# Fitting a helical minibinder to a HicB family antitoxin

The starting design was a 92-residue minibinder that laid its second and third helices against a type II toxin-antitoxin system HicB family antitoxin from Chroococcaceae. Every structure and binding effect here was computed, and none was measured.

Target sequence: MINLYTVIIKRNNNSYIALCLEAGIQASGSTQEEAIYHLKATLRELEQNSDFRNGMDSAPDWPQQIYEFLVVGRKFPTSEVFELRLIYLE

Starting binder sequence: MSRRKRRVEKKLKKIGKKFMKFMKKVEEIAEGFKDKEKRKALKKHIKLMKQFIKALLPFIIYYEENADEMERILDKFMDESKRKIQELAKKE

Structure prediction before any mutation:
């Protein structure tokens, strides 16, 4: 089964936080690649769970969660702080 | 209606047009996938990109000085998404 995930990465001081929009889960790392690696590992474990797979089909609308993730103090989102990645899990 | 309000409305219309083009392009690519689950995942991706845009709207509407930067984020995200999806389609 092919799983494509939409990931937003935010730089947070000396670390990175990756949010998977489909699953609403986050992971962190000292680099973007490390944050993605940790996120992928979590997603692989969750994909083996049928409750997770069924929950993804009925996942709610996320605009508020995305907004809260994007808030970076009062100086607010910039292209230098955020990256988008599409990741593919085998 | 103030000049600020007109400028915000113009930018929102521009962003909307860009998203419609993005959505149409991704849907065209998705129709080329044989795997039903791949097509479903691409349609969900389009829905989530729309939600991402909705989450940025307050920064465009209420913080006009940041509106050009928000548009740059959206352009960057839509371009990266389209590029990756086109790469996946070549492997079909």
């Amino acid at each position: 089964m092919i799983n494509l995930y939409t990931v937003i990465i935010k730089r947070n001081n000396n670390s990175y936080i990756a949010l998977c929009l489909e699953a609403g889960i986050q992971a962190s790392g000292s680099t973007q690649e490390e944050a993605i690696y940790h996120l992928k590992a979590t997603l692989r474990e969750l994909e083996q769970n049928s409750d997770f797979r069924n929950g993804m089909d009925s996942a709610p609308d996320w605009p508020q969660q995305i907004y809260e993730f994007l808030v970076v103090g009062r100086k607010f989102p910039t292209s230098e702080v955020f990256e988008l990645r599409l990741i593919y899990l085998e | 209606m103030s000049r600020r309000k007109r400028r915000v409305e113009k930018k929102l219309k521009k962003i909307g047009k860009k998203f419609m083009k993005f959505m149409k392009k991704v849907e065209e690519i998705a129709e080329g996938f044989k795997d039903k689950e791949k097509r479903k995942a691409l349609k969900k991706h389009i829905k989530l990109m729309k939600q991402f845009i909705k989450a940025l709207l307050p920064f465009i509407i209420y913080y006009e000085e940041n509106a050009d930067e928000m548009e740059r984020i959206l352009d960057k995200f839509m371009d990266e998404s389209k590029r990756k999806i086109q790469e996946l389609a070549k492997k079909e």

On the binder's second helix, Phe52 rested against target Ile8, Ile66 and Leu70, while binder Leu48 met target Leu21 and Glu22. On its third helix, Phe77 touched the target's strand residues Ile8, Phe82, Glu83 and Leu84. Salt bridges joined binder Lys40 to target Asp57 and binder Lys76 to target Glu83. All mutations were in the binder, and each mutant was made from the running best.

## The central strands and their surroundings

The first mutant combined Phe52→Met, Lys76→Thr and Phe77→Asn, and it was strongly disfavored by the calculation. No reliable placement on the target emerged. Removing the rings beside target Ile8 and the charge facing target Glu83 plausibly took away too much support. The starting design stayed.

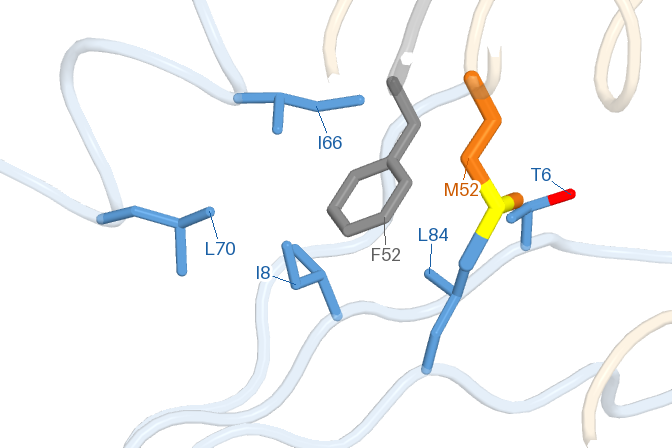
Phe52→Met is shown near target Ile8, Ile66 and Leu70, with the old side chain gray, the new one orange and target residues blue. Dashes in these pictures mark polar contacts in a single prediction; a bond that most other predictions lack is treated as absent in the text.

Phe52→Leu with Ile73→Pro was predicted to be neutral and was not kept. The binder shifted, with Leu52 meeting target Thr6 and Trp62 in place of the ring's former partners. Binder position 73 left the target's Pro77 to Ser79 stretch for target Phe82. One fit had apparently been traded for a comparable one.

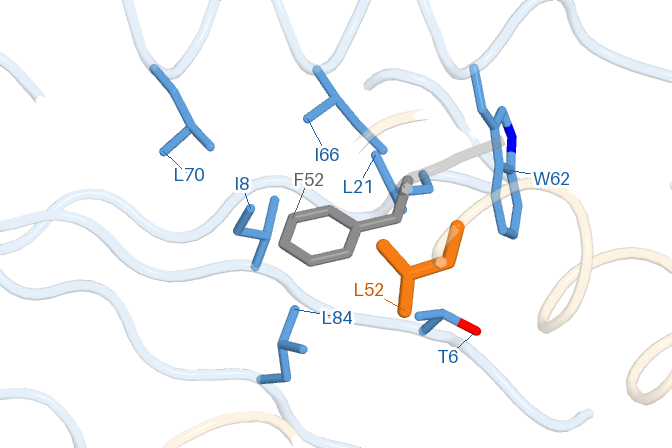
Phe52→Leu is shown among target Thr6, Ile8, Trp62, Ile66 and Leu70.

Next came Gln51→Lys, Phe77→Tyr and Lys84→Leu, together expected to enhance affinity. Binder position 51 gave up its hydrogen bond to target Asp61, and Tyr77 retained only target Leu84 as a partner. Binder Leu84, however, reached target Tyr88 as well as Leu86, a nonpolar pairing that probably suited leucine. As the binder moved, its Phe52 gained target Phe82 and Leu84, and its Arg72 formed a salt bridge with target Glu83. This mutant became the running best.

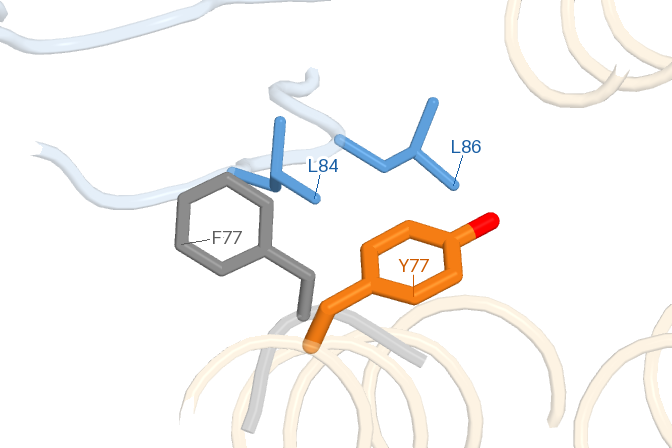
Phe77→Tyr is shown beside target Leu84 and Leu86, with the old binder laid onto the new pose.

Leu48→Phe, Tyr77→Gln and Leu88→Gln were predicted to be highly deleterious and were dropped. Binder Leu48 had touched target Leu21, Glu22 and Trp62, while binder Tyr77 and Leu88 had covered target Leu84, Leu4 and Tyr88 between them. Polar glutamines may have served those surfaces poorly, but the complex was too uncertain to tell.

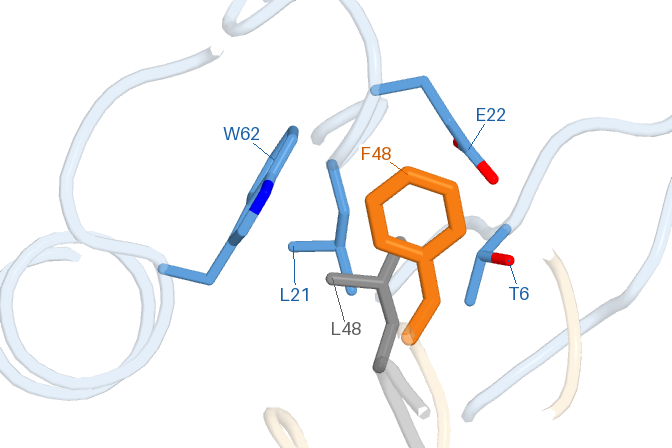
Leu48→Phe is shown with target Thr6, Leu21, Glu22 and Trp62.

The mutant carrying Lys38→Leu, Asn66→Thr, Ile73→Leu and Tyr77→Asn was disfavored by the calculation and set aside. Binder Leu38 settled against target Leu4, binder Thr66 stayed peripheral, and binder position 73 exchanged target Leu84 for Glu83. Binder Asn77 hydrogen-bonded to the backbone of target Leu84, perhaps too little compensation for a lost ring.

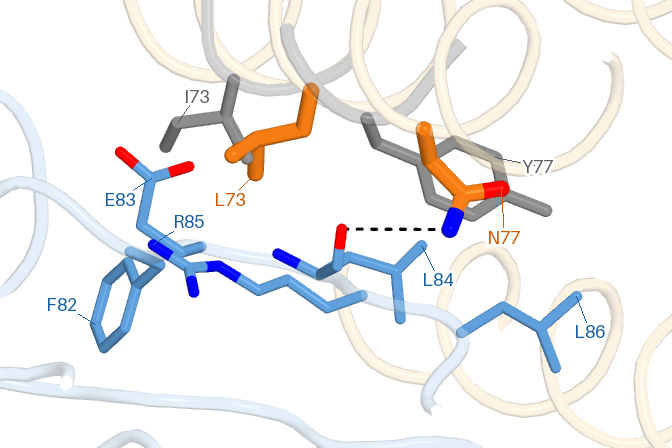
Ile73→Leu and Tyr77→Asn appear along the target strand from Phe82 to Leu86.

Leu56→Asn, Met70→Leu and Tyr77→Arg were expected to reduce affinity sharply and were discarded. The old side chains had lain against target Leu70, Phe76, Phe82 and Leu84. Polar and charged groups plausibly suited that greasy surface badly, though no dependable arrangement remained to inspect.

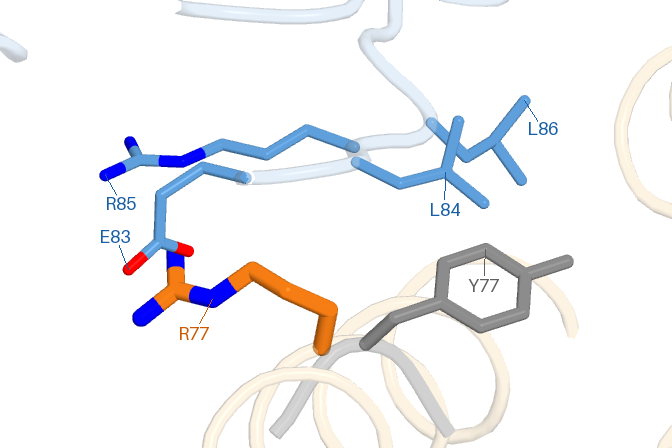
Tyr77→Arg appears beside target Glu83, Leu84, Arg85 and Leu86.

## Around target Leu4 and Trp62

Leu42→Ile with Lys51→Arg was predicted to be deleterious, leaving the running best unchanged. Binder position 42 still met target Leu4, and Arg51 grazed target Ala59, Pro60 and Trp62, where lysine had no lasting partner. The salt bridge from binder Lys40 to target Asp57 disappeared, but mixed gains and losses left the cause unclear.

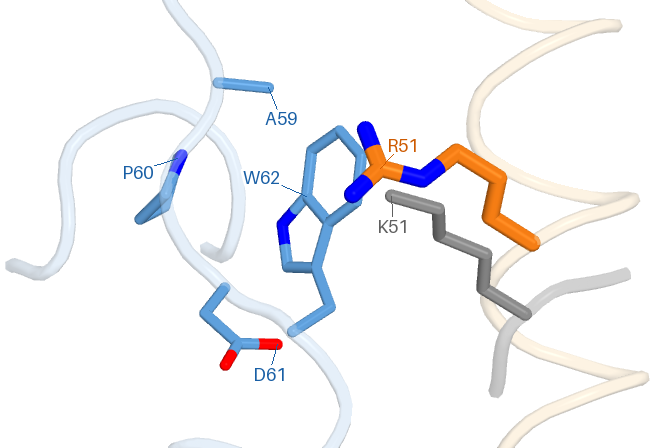
Lys51→Arg is drawn beside the target stretch from Ala59 to Trp62.

Ile73→Pro with Ile85→Phe was favored by the calculation and became the running best. Proline, near the start of the third helix where it is more easily tolerated, kept target Phe82 and Leu84. Binder position 85 moved from target Leu86 to Leu4, a nonpolar partner the larger ring may have reached more readily. The binder shifted, its Leu42 meeting target Ile2 and its Lys44 taking over the salt bridge to target Asp57.

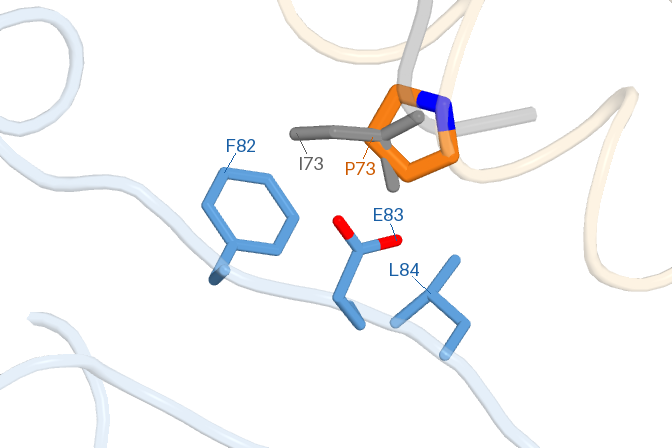
Ile73→Pro is drawn with target Phe82, Glu83 and Leu84.

Leu56→Ala, Tyr77→Phe and Glu80→Asp were expected to reduce affinity greatly and were not retained. Binder Ala56 still touched target Ile66, with less bulk, and binder Phe77 added target Thr6 to Leu84 and Arg85. Binder position 80 lost its salt bridge to target Arg85, presumably because aspartate is shorter. Thinner packing and reduced reach may both have contributed.

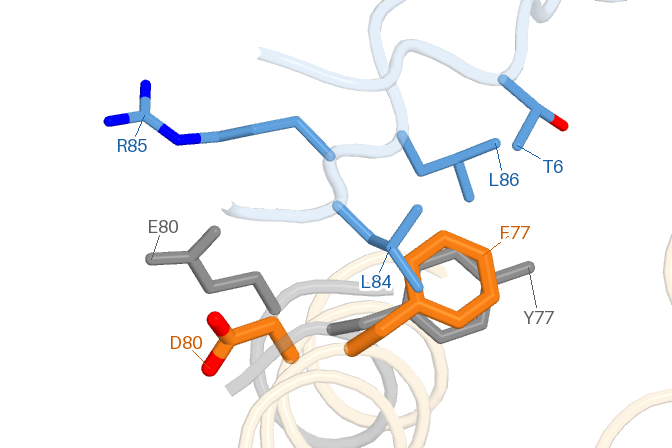
Tyr77→Phe and Glu80→Asp are shown near target Thr6, Leu84 and Arg85.

Phe52→Leu returned alongside Glu69→Trp, and the pair was predicted to be neutral. Leucine kept target Thr6 and Trp62 but lost Ile8, Leu21 and Leu84. In the binder's loop, where glutamate had only brushed target Thr78, tryptophan covered target Phe76, Thr78 and Phe82 and hydrogen-bonded to the backbone of target Glu80. Gain may have offset loss, and neither mutation was kept.

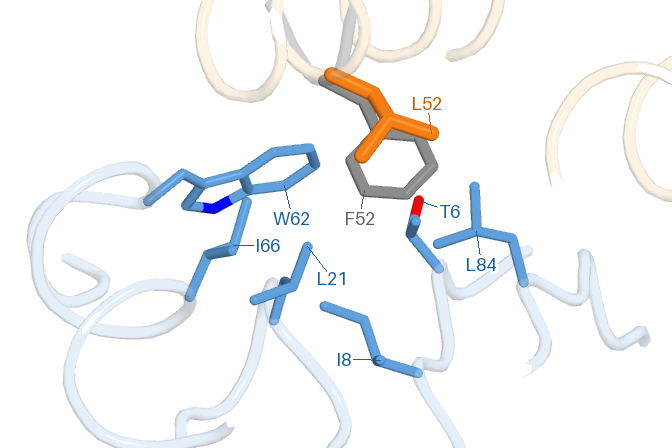
Phe52→Leu appears among target Thr6, Ile8, Leu21, Trp62 and Leu84.

Lys44→Glu, Met49→Ile, Glu65→Ala and Phe85→Trp were heavily disfavored by the calculation and dropped. Reversing the charge at binder position 44 removed the salt bridge to target Asp57, a likely cost, and binder Arg72 lost its links to target Phe82 and Glu83. Binder Ile49 and Ala65 had no lasting partners, while Trp85 added target Leu86 to Leu4.

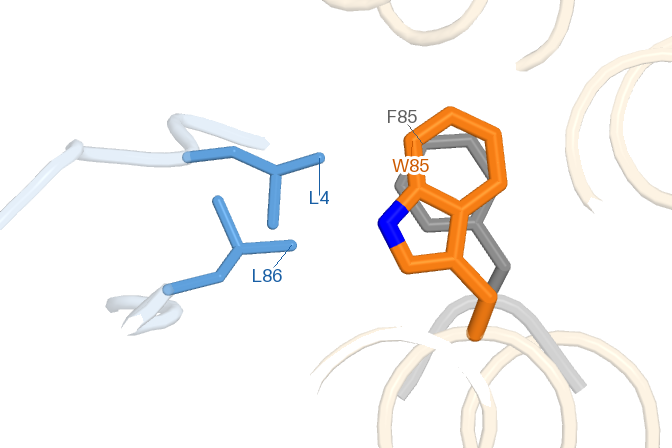
Phe85→Trp appears with target Leu4 and Leu86.

Leu48→Tyr, Pro73→Glu, Leu74→Phe and Ser81→Asp were predicted to be very deleterious and were set aside. The binder moved, its Tyr48 hydrogen-bonding to target Trp62 and its Glu73 to target Ser79. Yet binder positions 73 and 74 both left target Leu84, and Asp81 only skimmed target Leu86. The new polar bonds apparently could not replace close packing along the strand.

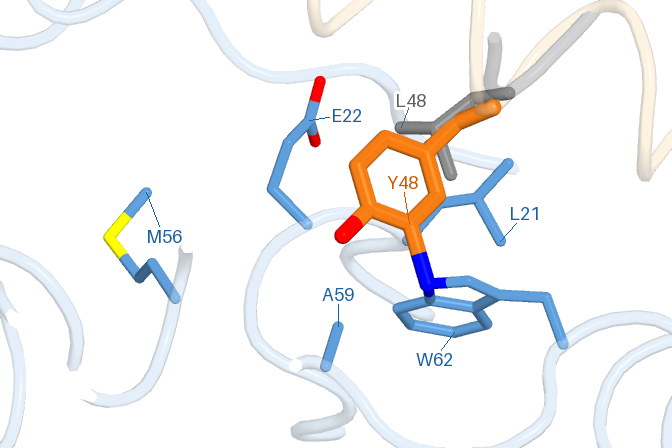
Leu48→Tyr is shown near target Leu21, Glu22 and Trp62, with the old binder laid onto the new pose.

## The target surface from Trp62 to Phe82

Leu48→Asn, Tyr63→Leu, Glu69→Asp and Glu80→Lys were together predicted to be beneficial, giving a new running best. Binder position 63 moved from target Pro77 to Ser79 and Phe82, and the backbone of binder Asp69 hydrogen-bonded to target Ser79. Binder Asn48 kept target Trp62, while binder His45 gained a hydrogen bond to the backbone of target Ile2. These gains may have outweighed the loss of the salt bridges from binder positions 76 and 80, the latter now placing a positive charge beside target Arg85.

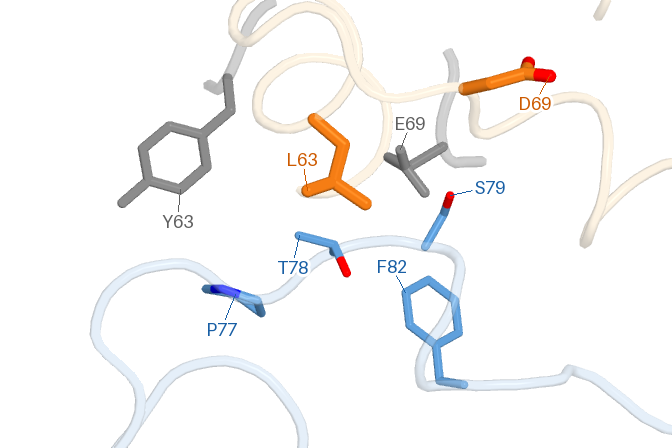
Tyr63→Leu and Glu69→Asp are drawn with target Pro77, Thr78, Ser79 and Phe82.

Leu56→Met, Met70→Phe and Phe85→Ile were expected to reduce affinity substantially and were discarded. Binder positions 56 and 70 kept target Ile66 and Phe82, respectively, but Ile85 held only target Leu86, letting go of Leu4. Binder Leu42 and His45 also lost their links to target Ile2, suggesting a poorer fit at the target's amino terminus.

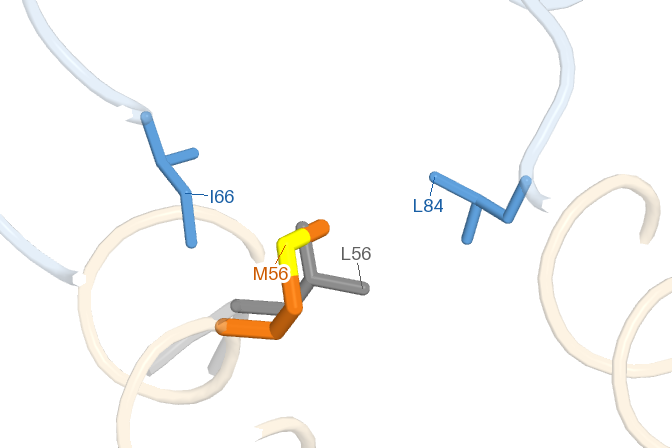
Leu56→Met is drawn beside target Ile66 and Leu84.

Phe52→Ile, Phe59→Arg, Pro73→Ala and Leu84→Ile were strongly disfavored by the calculation and not kept. Binder position 52 lost target Ile8, Ile66 and Leu84. Binder position 59 abandoned target Leu70, Val71, Pro77 and Phe82 for a hydrogen bond to the backbone of target Pro63. Binder Ala73 and Ile84 also shed partners, so widespread loss of nonpolar packing was the likely cause.

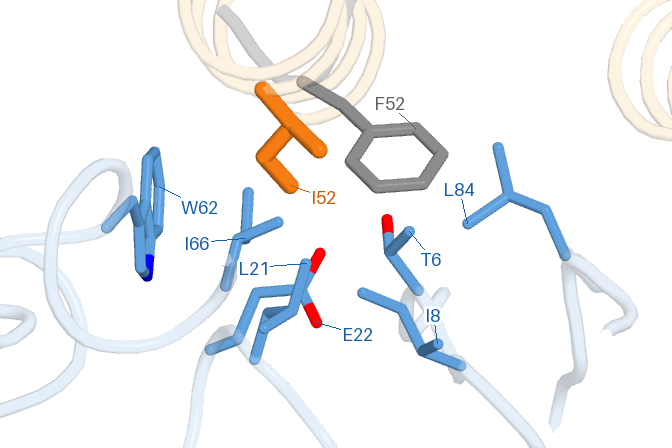
Phe52→Ile is shown among target Ile8, Leu21, Trp62, Ile66 and Leu84.

Phe59→Leu with Ser81→Ala was predicted to be neutral, and the running best stood. Binder Leu59 only grazed target Ile66, Leu70 and Phe82, while Ala81 kept target Leu86. The salt bridge from binder Lys76 to target Glu83 returned, perhaps compensating for the looser packing.

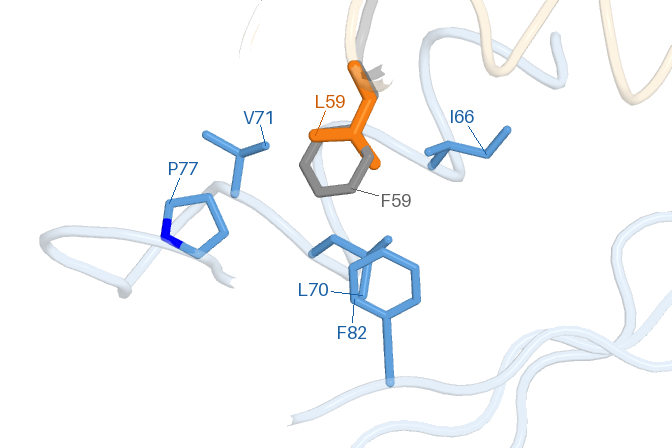
Phe59→Leu appears near target Ile66, Leu70, Val71, Pro77 and Phe82.

Glu37→Lys, Ala55→Glu, Leu56→Lys and Ser81→Ala were predicted to be severely deleterious and were dropped. No trustworthy complex resulted. Binder Glu37 had lacked a regular partner, and Ser81→Ala had been tolerated in the previous mutant. Suspicion therefore fell on the charges at binder positions 55 and 56, which had faced the nonpolar target residues Trp62, Pro63 and Ile66.

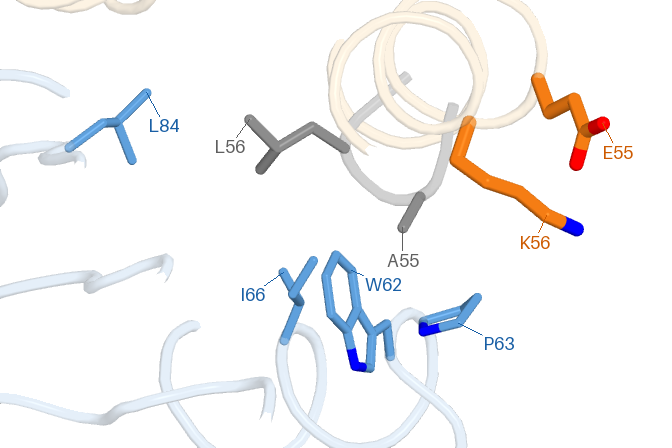
Leu56→Lys and Ala55→Glu are shown near target Trp62, Pro63 and Ile66, with the mutant laid onto the earlier design's pose.

## The interface as a whole

The overall best design carried Leu48→Asn, Gln51→Lys, Tyr63→Leu, Glu69→Asp, Ile73→Pro, Phe77→Tyr, Glu80→Lys, Lys84→Leu and Ile85→Phe. The calculation favored it over the start by a large margin and modelled its interface with confidence.

Final binder sequence: MSRRKRRVEKKLKKIGKKFMKFMKKVEEIAEGFKDKEKRKALKKHIKNMKKFIKALLPFIIYLEENADDMERPLDKYMDKSKRLFQELAKKE

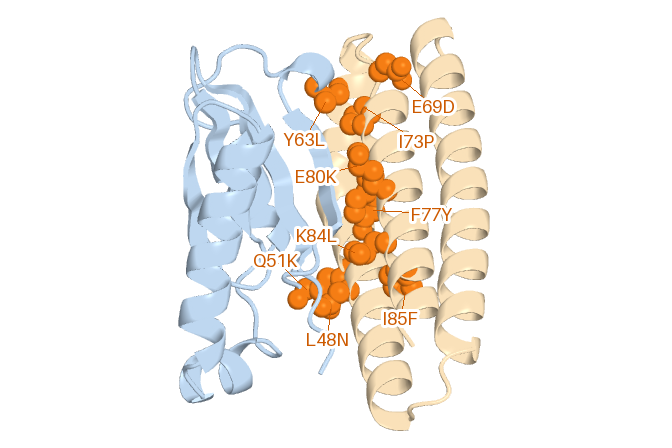
The final complex is shown with the target pale blue, the binder pale orange and the side chains that differ from the start as orange spheres.

Because mutations always came in groups, the preferences at single positions remained inferences. On the binder's second helix, the predictions favored a nonpolar center: Phe52 among target Ile8, Leu21, Trp62 and Leu84, Ala55 and Leu56 against target Trp62 and Ile66, and Phe59 against target Leu70 and Phe82. Leucine was tolerated at binder positions 52 and 59 in the combinations tried. Toward the edges, the favored design had a positive Lys44 facing target Asp57, His45 bonding to the target's amino-terminal backbone, and a loop bonding to target Ser79.

On the third helix, the predictions favored Arg72 beside target Glu83, compact Pro73 and aromatic Tyr77 over target Leu84, nonpolar Leu84 against target Leu86 and Tyr88, and Phe85 reaching target Leu4. They disfavored mutants that put polar or charged side chains at binder positions 55, 56 or 59, removed the ring at 77, reversed the charge at 44, or brought acids to the target's nonpolar strand face at 73 and 81.